A minibinder against a type III secretion system chaperone from Methylobacterium

A proline, paired with a glycine in a helix beside an exposed β-strand, was the most distinctive residue of the site on this chaperone. A 72-residue minibinder was mutated against that site, each variant being built on and compared with the running best. All structures were computed, and every effect reported here came from a model's assessment of the interface, with nothing measured.

Target sequence: MERVLEEIMSQIGPMDDDIQTVLRMTDGRWIVRFGEIDVEVEHDPATNRLMFSTLIAPVPPGRAAEVLEALLLYAMAWRETGGVRMALNGPGGAVVQMADVFAPDADARTVVTVARNLAGRVPFWHDFLVAQSQAAGAPQAGAPGSFAFETMIRG

Starting binder: MKYVLKIIDPDGEATVTVSDDLEKIAKALADYLRERLEEDGVVYFWTKSMEAAIAYLRDGYGYTVTVTEVED

Backbone model:
Amino acid sequence: MERVLEEIMSQIGPMDDDIQTVLRMTDGRWIVRFGEIDVEVEHDPATNRLMFSTLIAPVPPGRAAEVLEALLLYAMAWRETGGVRMALNGPGGAVVQMADVFAPDADARTVVTVARNLAGRVPFWHDFLVAQSQAAGAPQAGAPGSFAFETMIRG
Amino acid sequence: MKYVLKIIDPDGEATVTVSDDLEKIAKALADYLRERLEEDGVVYFWTKSMEAAIAYLRDGYGYTVTVTEVED
């Protein structure tokens, strides 16, 4: 499977006009850059899945409850998320976006499709977190800075 | 026409390459970036263009990178 992943990942650069770089770390992680957004791809041998992730931004201080509620509501809306999950990368950490596929079902087109979908969703989440950060500095002004749940869920 | 590639690392150390052959400039840039990536444990690297390689040095490592055209 690792040889198959290497063959797949070495092919994807020319397949998408937005892919700027593809690199592989010695620890087996691959990083694909779409414009300025990095998507990590890693094979998990325990589950035999390809794991995709993107880092969005730290949770703004003072707005953790609002951010975590939105992430949990997003998780409940799984019918609309296309298999995308949100998480924190640790206690007090950053918001990350994740997806996965069964590795035997994956080919280069599948990998590009999943990775591009993750990259394409980053601006929504980034804008959401920026809005929360701005609201943290403005007393009682959170409602107008709230993101549109319907747009986030569908996007 | 001559091209000047100037790469300044975050410590201020400058590397300058001058050539009338843009392909030699692109190769010098690619070799520099590859060496820097290898220090971080990168074992495969593909980039779409010289511009993408420049952006990676700037955004990923905080370098100052310029390519300047100079009339003969």

In the starting model, the binder's third strand and flanking loops, from G41 to K48, ran along target residues Q20 to T26, joined to them by backbone hydrogen bonds. Binder W46 lay against the target's proline, P14, while the binder's second helix faced target Q20, T21, L23 and R33.

(1) Given G41A, the model expected greatly diminished binding. Binder G41, in the loop before the third strand, had shared a backbone hydrogen bond with target T26. The variant could not be placed with confidence, so its contacts offered no explanation. Glycine allows backbone angles that other residues resist, and this loop may have relied on that freedom.

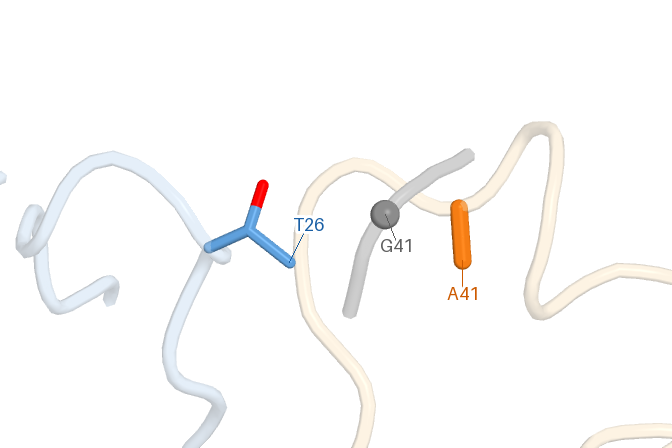
G41A near target T26, with the variant laid onto the earlier pose; in the close-ups the old side chain is gray, the new one orange and target residues blue. Each close-up shows one of several predicted models, with close polar atoms joined by dashes; the description keeps to bonds found in a majority of the models.

(2) Y44I amounted to a large predicted setback. On the binder's third strand, Y44 had rested against target S10, V22 and W30, while its backbone paired with target R24. No reliable complex emerged with isoleucine. The branched side chain may have fitted poorly here, but the cause could not be established.

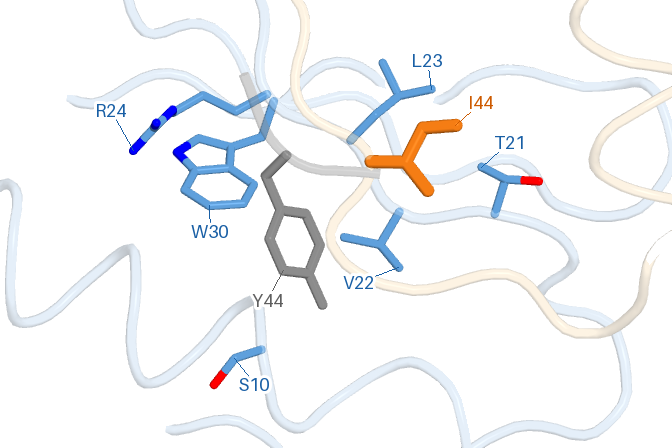
Y44I with target S10, T21, V22, L23, R24 and W30.

(3) Once G60K was introduced, the binder was predicted to hold the target more tightly. G60, in the binder's second helix, had made no lasting contact, whereas lysine reached target D38 to form a salt bridge. Neighbouring binder D59 also gained packing and a salt bridge with target R33. The benefit probably came from these adjacent pairs of opposite charges. This variant became the running best.

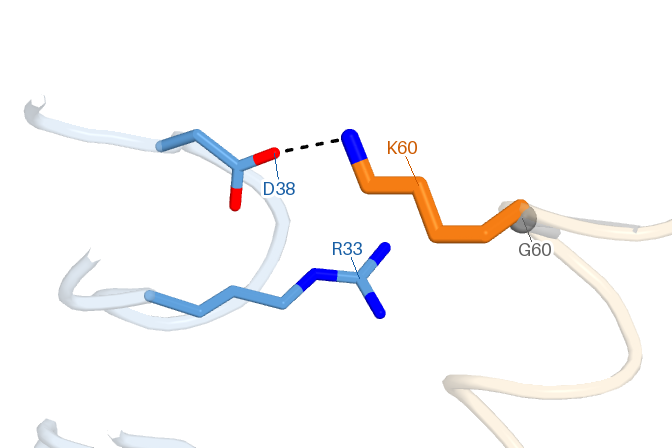
G60K with target R33 and D38.

(4) With K48Y in place, modelled binding was far worse. Binder K48, in the loop after the third strand, had donated a hydrogen bond to the backbone of target D17. Tyrosine kept the backbone pairing and packing with target Q20 but lost that bond, and new contact between binder Y44 and target L23 did not compensate. Lysine's flexible reach and charged tip seemed better suited to this acidic target loop.

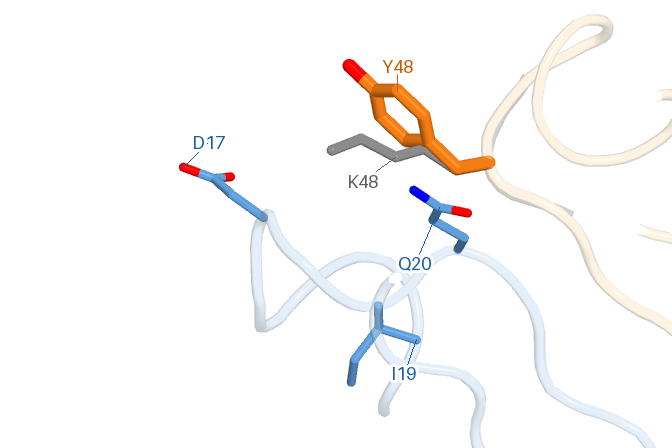
K48Y with target D17, I19 and Q20.

(5) Given W46Y+A52S+D59R, the expected binding fell sharply. The smaller ring at binder position 46 still met target G13, P14, T21 and V22 but no longer I19. In the second helix, S52 added a hydrogen bond to target Q20, and R59 formed a salt bridge with target E36 while bringing like charge close to target R33. The bridge from binder K60 to target D38 disappeared, and binder K48 shifted its hydrogen bonding from target D17 to G13 and D16. Disturbed charge pairing and reduced packing were both possible causes, but no single mutation could be blamed.

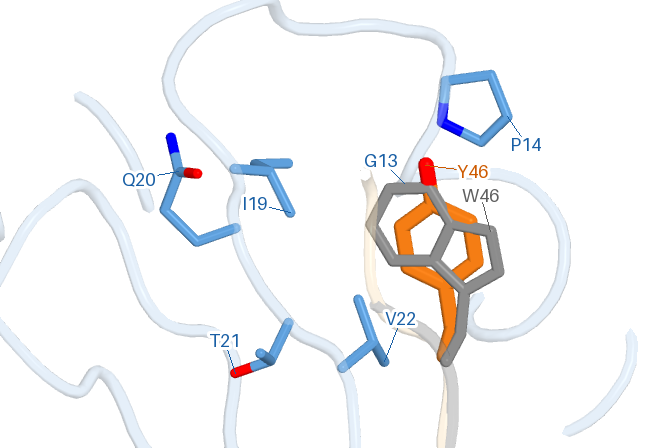
W46Y with target G13, P14, I19, Q20, T21 and V22.

(6) The prediction for F45Y+K48R+A52K was a severe setback. Binder F45 had lain against target T21 and L23, and both K48 and A52 against target Q20. Every replacement added bulk and might have crowded the paired strands, but without a trustworthy model of the complex their effects could not be separated.

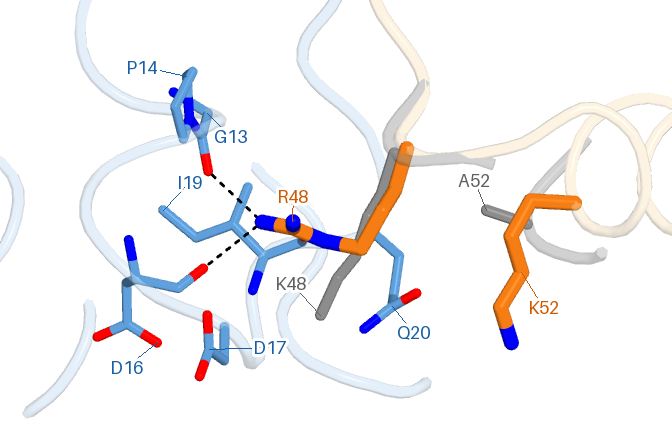
K48R and A52K with target G13, P14, D16, D17, I19 and Q20.

(7) Carrying W46L, the binder was expected to bind much more loosely. Its tryptophan had spanned target G13, P14, I19, T21 and V22; leucine retained only the backbone bond to V22. Binder Y44 also lost contact with target S10, and binder Y56 with target T21. Hydrophobicity alone was apparently insufficient where a broad, flat ring had bridged helix and strand.

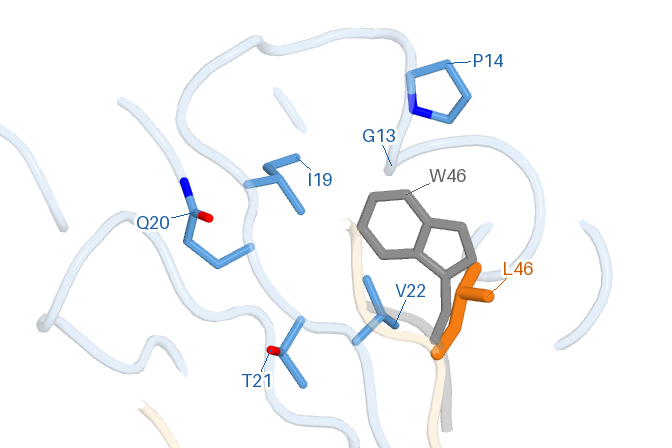
W46L with target G13, P14, I19, Q20, T21 and V22.

(8) With K48F in place, the binder plausibly bound worse, according to the model. Like tyrosine, phenylalanine preserved the contacts with target Q20 and lost the hydrogen bond to the target's D17 backbone. This again suggested a role for the lysine amine, although the contacts did not explain why phenylalanine cost less than tyrosine.

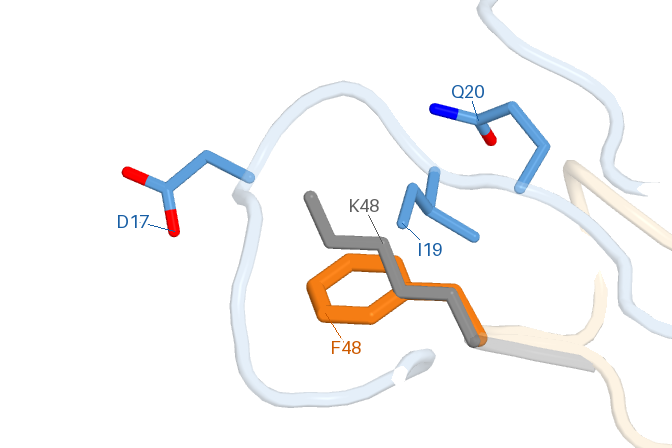
K48F with target D17, I19 and Q20.

(9) Given G41E+V43I+K48E, the model anticipated much weaker binding. Binder G41 had bonded to target T26, V43 had paired with R24 and leaned on R24 and T26, and K48 had reached D17. The variant had no dependable bound arrangement. Both ends of the pairing segment had changed at once, leaving each mutation's share unknown.

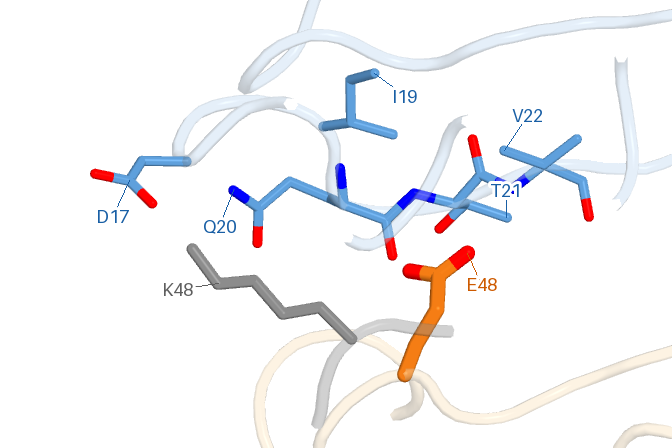
K48E with target D17, I19, Q20, T21 and V22, the variant laid onto the earlier pose.

(10) Taken alone, K48E was a predicted setback. Glutamate maintained the contacts with target Q20, and binder Y44 gained packing on target L23, but the bond to the target's D17 backbone was gone. A carboxylate cannot donate that hydrogen bond and would be an unfavorable neighbour for an acidic loop. The milder loss suggested that K48E accounted for only part of the preceding result.

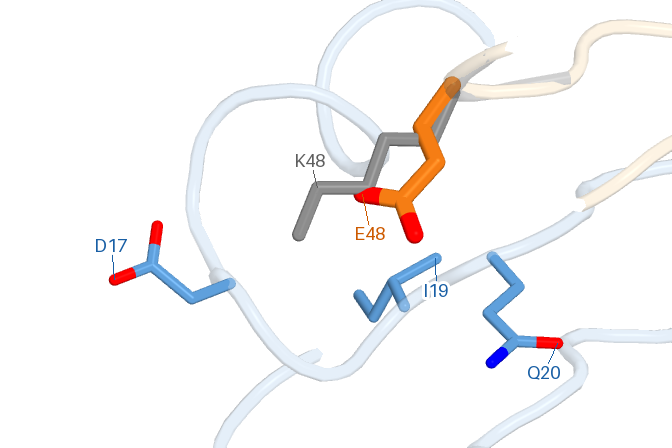
K48E with target D17, I19 and Q20.

(11) Once L37R+G41V+Y44H was introduced, computed binding became far looser. L37, in the binder's first helix, had grazed target L23, while arginine found no steady partner. V41 kept the backbone bond to target T26 and packed against it, showing that this bond did not strictly require glycine. H44 kept its pairing with target R24 and contact with W30 but lost S10 and V22. Binder D40 gained contact with target M25, and binder Y56 left target T21. The loss could not be assigned among the mutations.

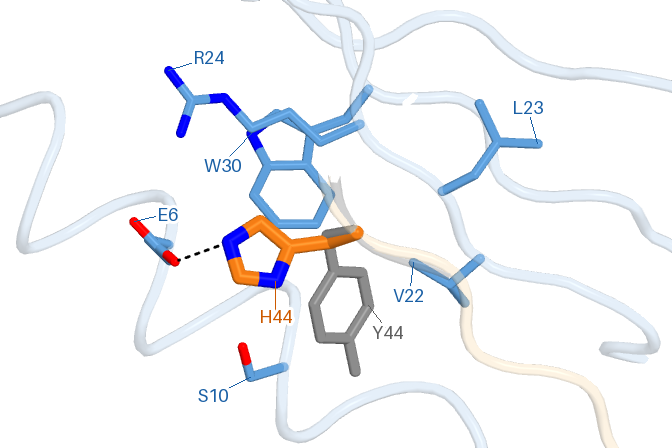
Y44H with target E6, S10, V22, L23, R24 and W30.

(12) With Y44D in place, the binder plausibly bound better in the model. Aspartate gave up the tyrosine's packing on target S10, V22 and W30 and kept the backbone bond to R24, while the backbone of binder G41 gained a further hydrogen bond to target T26. The ring was evidently dispensable. Negative charge near target R24 might have helped in a way isoleucine could not, but no salt bridge appeared, and the contacts left the gain largely unexplained. This became the running best.

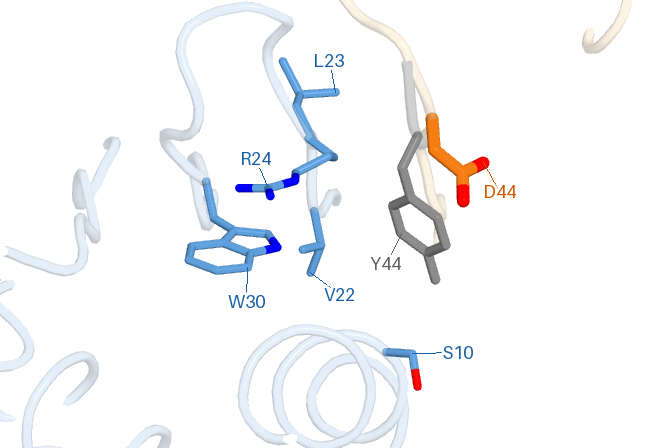
Y44D with target S10, V22, L23, R24 and W30.

(13) Given D9S, the model expected essentially unaltered binding. Neither aspartate nor serine at this position on the binder's first strand had a steady contact with the target, consistent with the lack of effect. The mutation was not retained at this step.

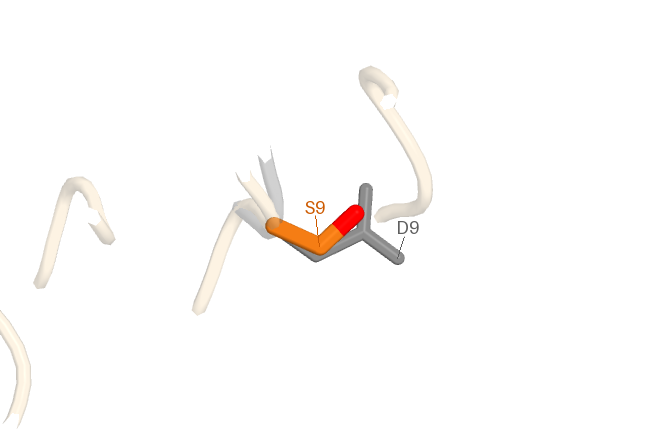
D9S, with no target residue close enough to be drawn.

(14) D9S+L37W+T47V amounted to a predicted improvement. Binder S9 remained out of contact. Whereas L37 in the running best had packed only on target L23, tryptophan extended to T21 as well. On the third strand, V47 exchanged threonine's hydrogen bond to the target's Q20 backbone for packing on T21. Binder F45 lost contact with target L23, Y56 lost T21, and G41 lost its extra bond to T26. Since D9S alone had been neutral, the gain probably reflected new nonpolar packing by W37, V47 or both. All three mutations entered the running best.

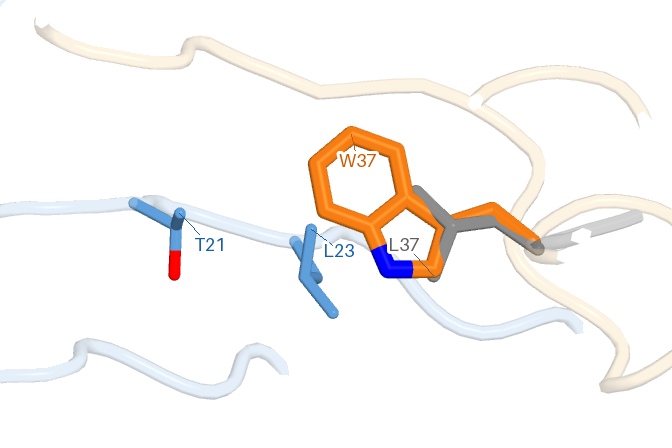
L37W with target T21 and L23.

(15) Once W46S was introduced, the binder was predicted to attach more loosely. Serine kept the backbone bond to target V22 but lost the tryptophan's packing on G13, P14, I19, Q20, T21 and V22. As with leucine, strand pairing survived while the patch was left uncovered. The penalty was smaller than for W46L, but the two mutations had been made in different backgrounds.

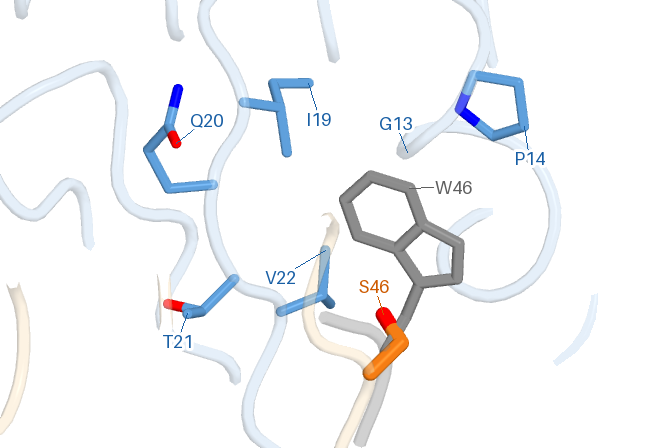
W46S with target G13, P14, I19, Q20, T21 and V22.

(16) With W37I in place, modelled binding was worse. Isoleucine only brushed target L23 and missed T21, both of which tryptophan had covered. This single mutation supported the inference that a large side chain was needed to reach the target strand from the binder's first helix. The separate contribution of T47V remained unknown.

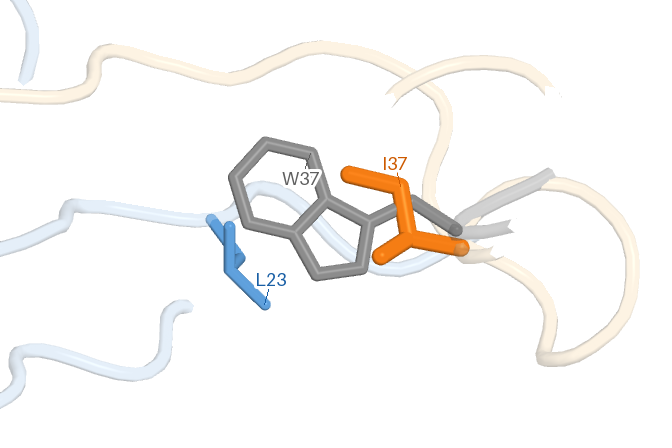
W37I with target L23, the old binder laid onto the new pose.

(17) Given V42G, the expected binding was greatly diminished. Valine in the binder's loop had nestled against target L23 and M25, whereas glycine made only glancing contact with R24 and M25. Binder W37 also lost target T21. Binder F45 regained L23 and G41 its extra bond to T26, without making up the difference. Lost hydrophobic packing, perhaps with a floppier loop, was the likely cause.

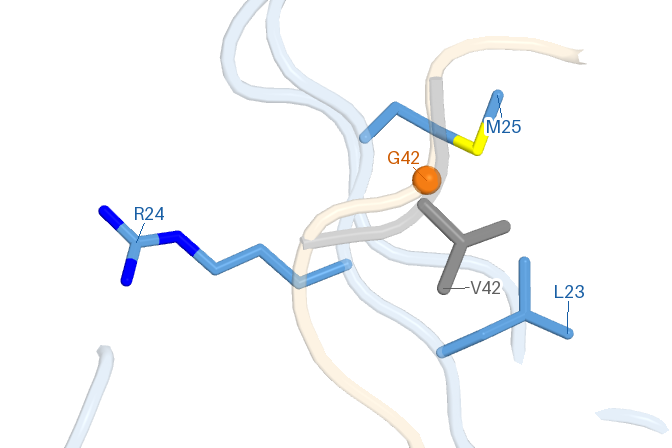
V42G with target L23, R24 and M25.

(18) V43K came out as a neutral change in the prediction. Lysine preserved the binder's backbone bond to target R24 and its packing on R24 and T26, and binder G41 regained the extra bond to T26. Its charge lay near that of target R24, but its aliphatic stem apparently stood in for valine adequately. The running best kept V43.

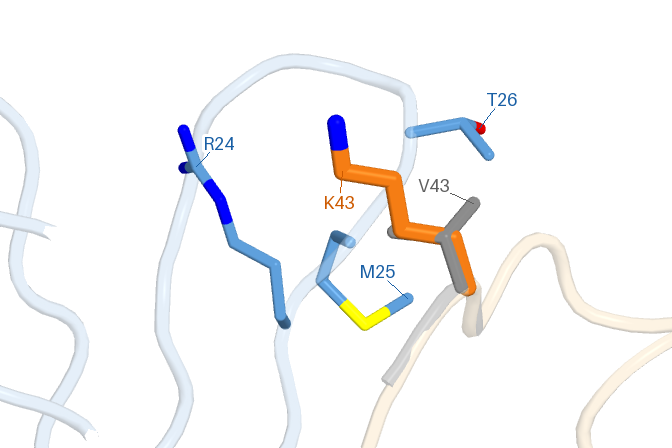
V43K with target R24, M25 and T26.

The best design overall was variant 14, carrying D9S+L37W+Y44D+T47V+G60K. Its interface was modelled with confidence, and its predicted binding was far better than that of the starting design.

Final binder: MKYVLKIISPDGEATVTVSDDLEKIAKALADYLRERWEEDGVVDFWVKSMEAAIAYLRDKYGYTVTVTEVED

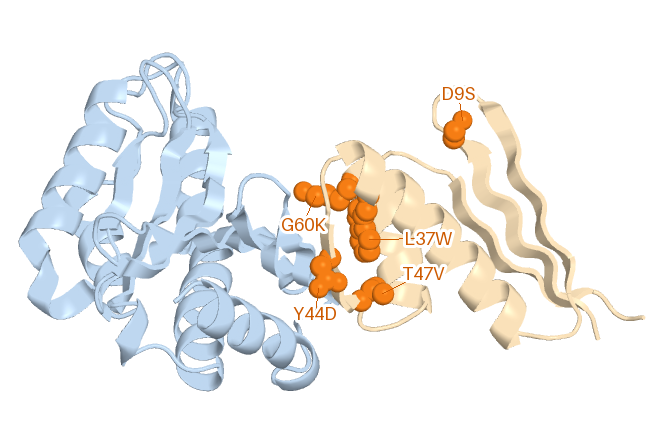
The whole final complex, with the target pale blue, the binder pale orange and side chains that differ from the start as orange spheres.

The predictions favored a binder that paired its backbone with target Q20, V22, R24 and T26 and covered the nonpolar surfaces beside that strand. Tryptophan was preferred at binder position 46, over target G13, P14 and I19, and at 37, over target T21 and L23. Valine at 42 covered target L23 and M25, and valine at 47 added contact with T21, though it was never tested alone. Among polar contacts, the model favored binder K48 reaching the target's D17 backbone and binder K60 pairing with target D38, alongside binder D59 facing target R33. Aspartate was the best residue tried at binder position 44, for uncertain reasons, while positions 9 and 43 tolerated serine and lysine respectively.

The predictions weighed against smaller side chains at binder positions 37, 42 and 46, aromatic or acidic residues at 48, and isoleucine at 44. They also favored leaving binder G41 alone, since every variant that replaced it fared much worse, although only alanine was tested singly.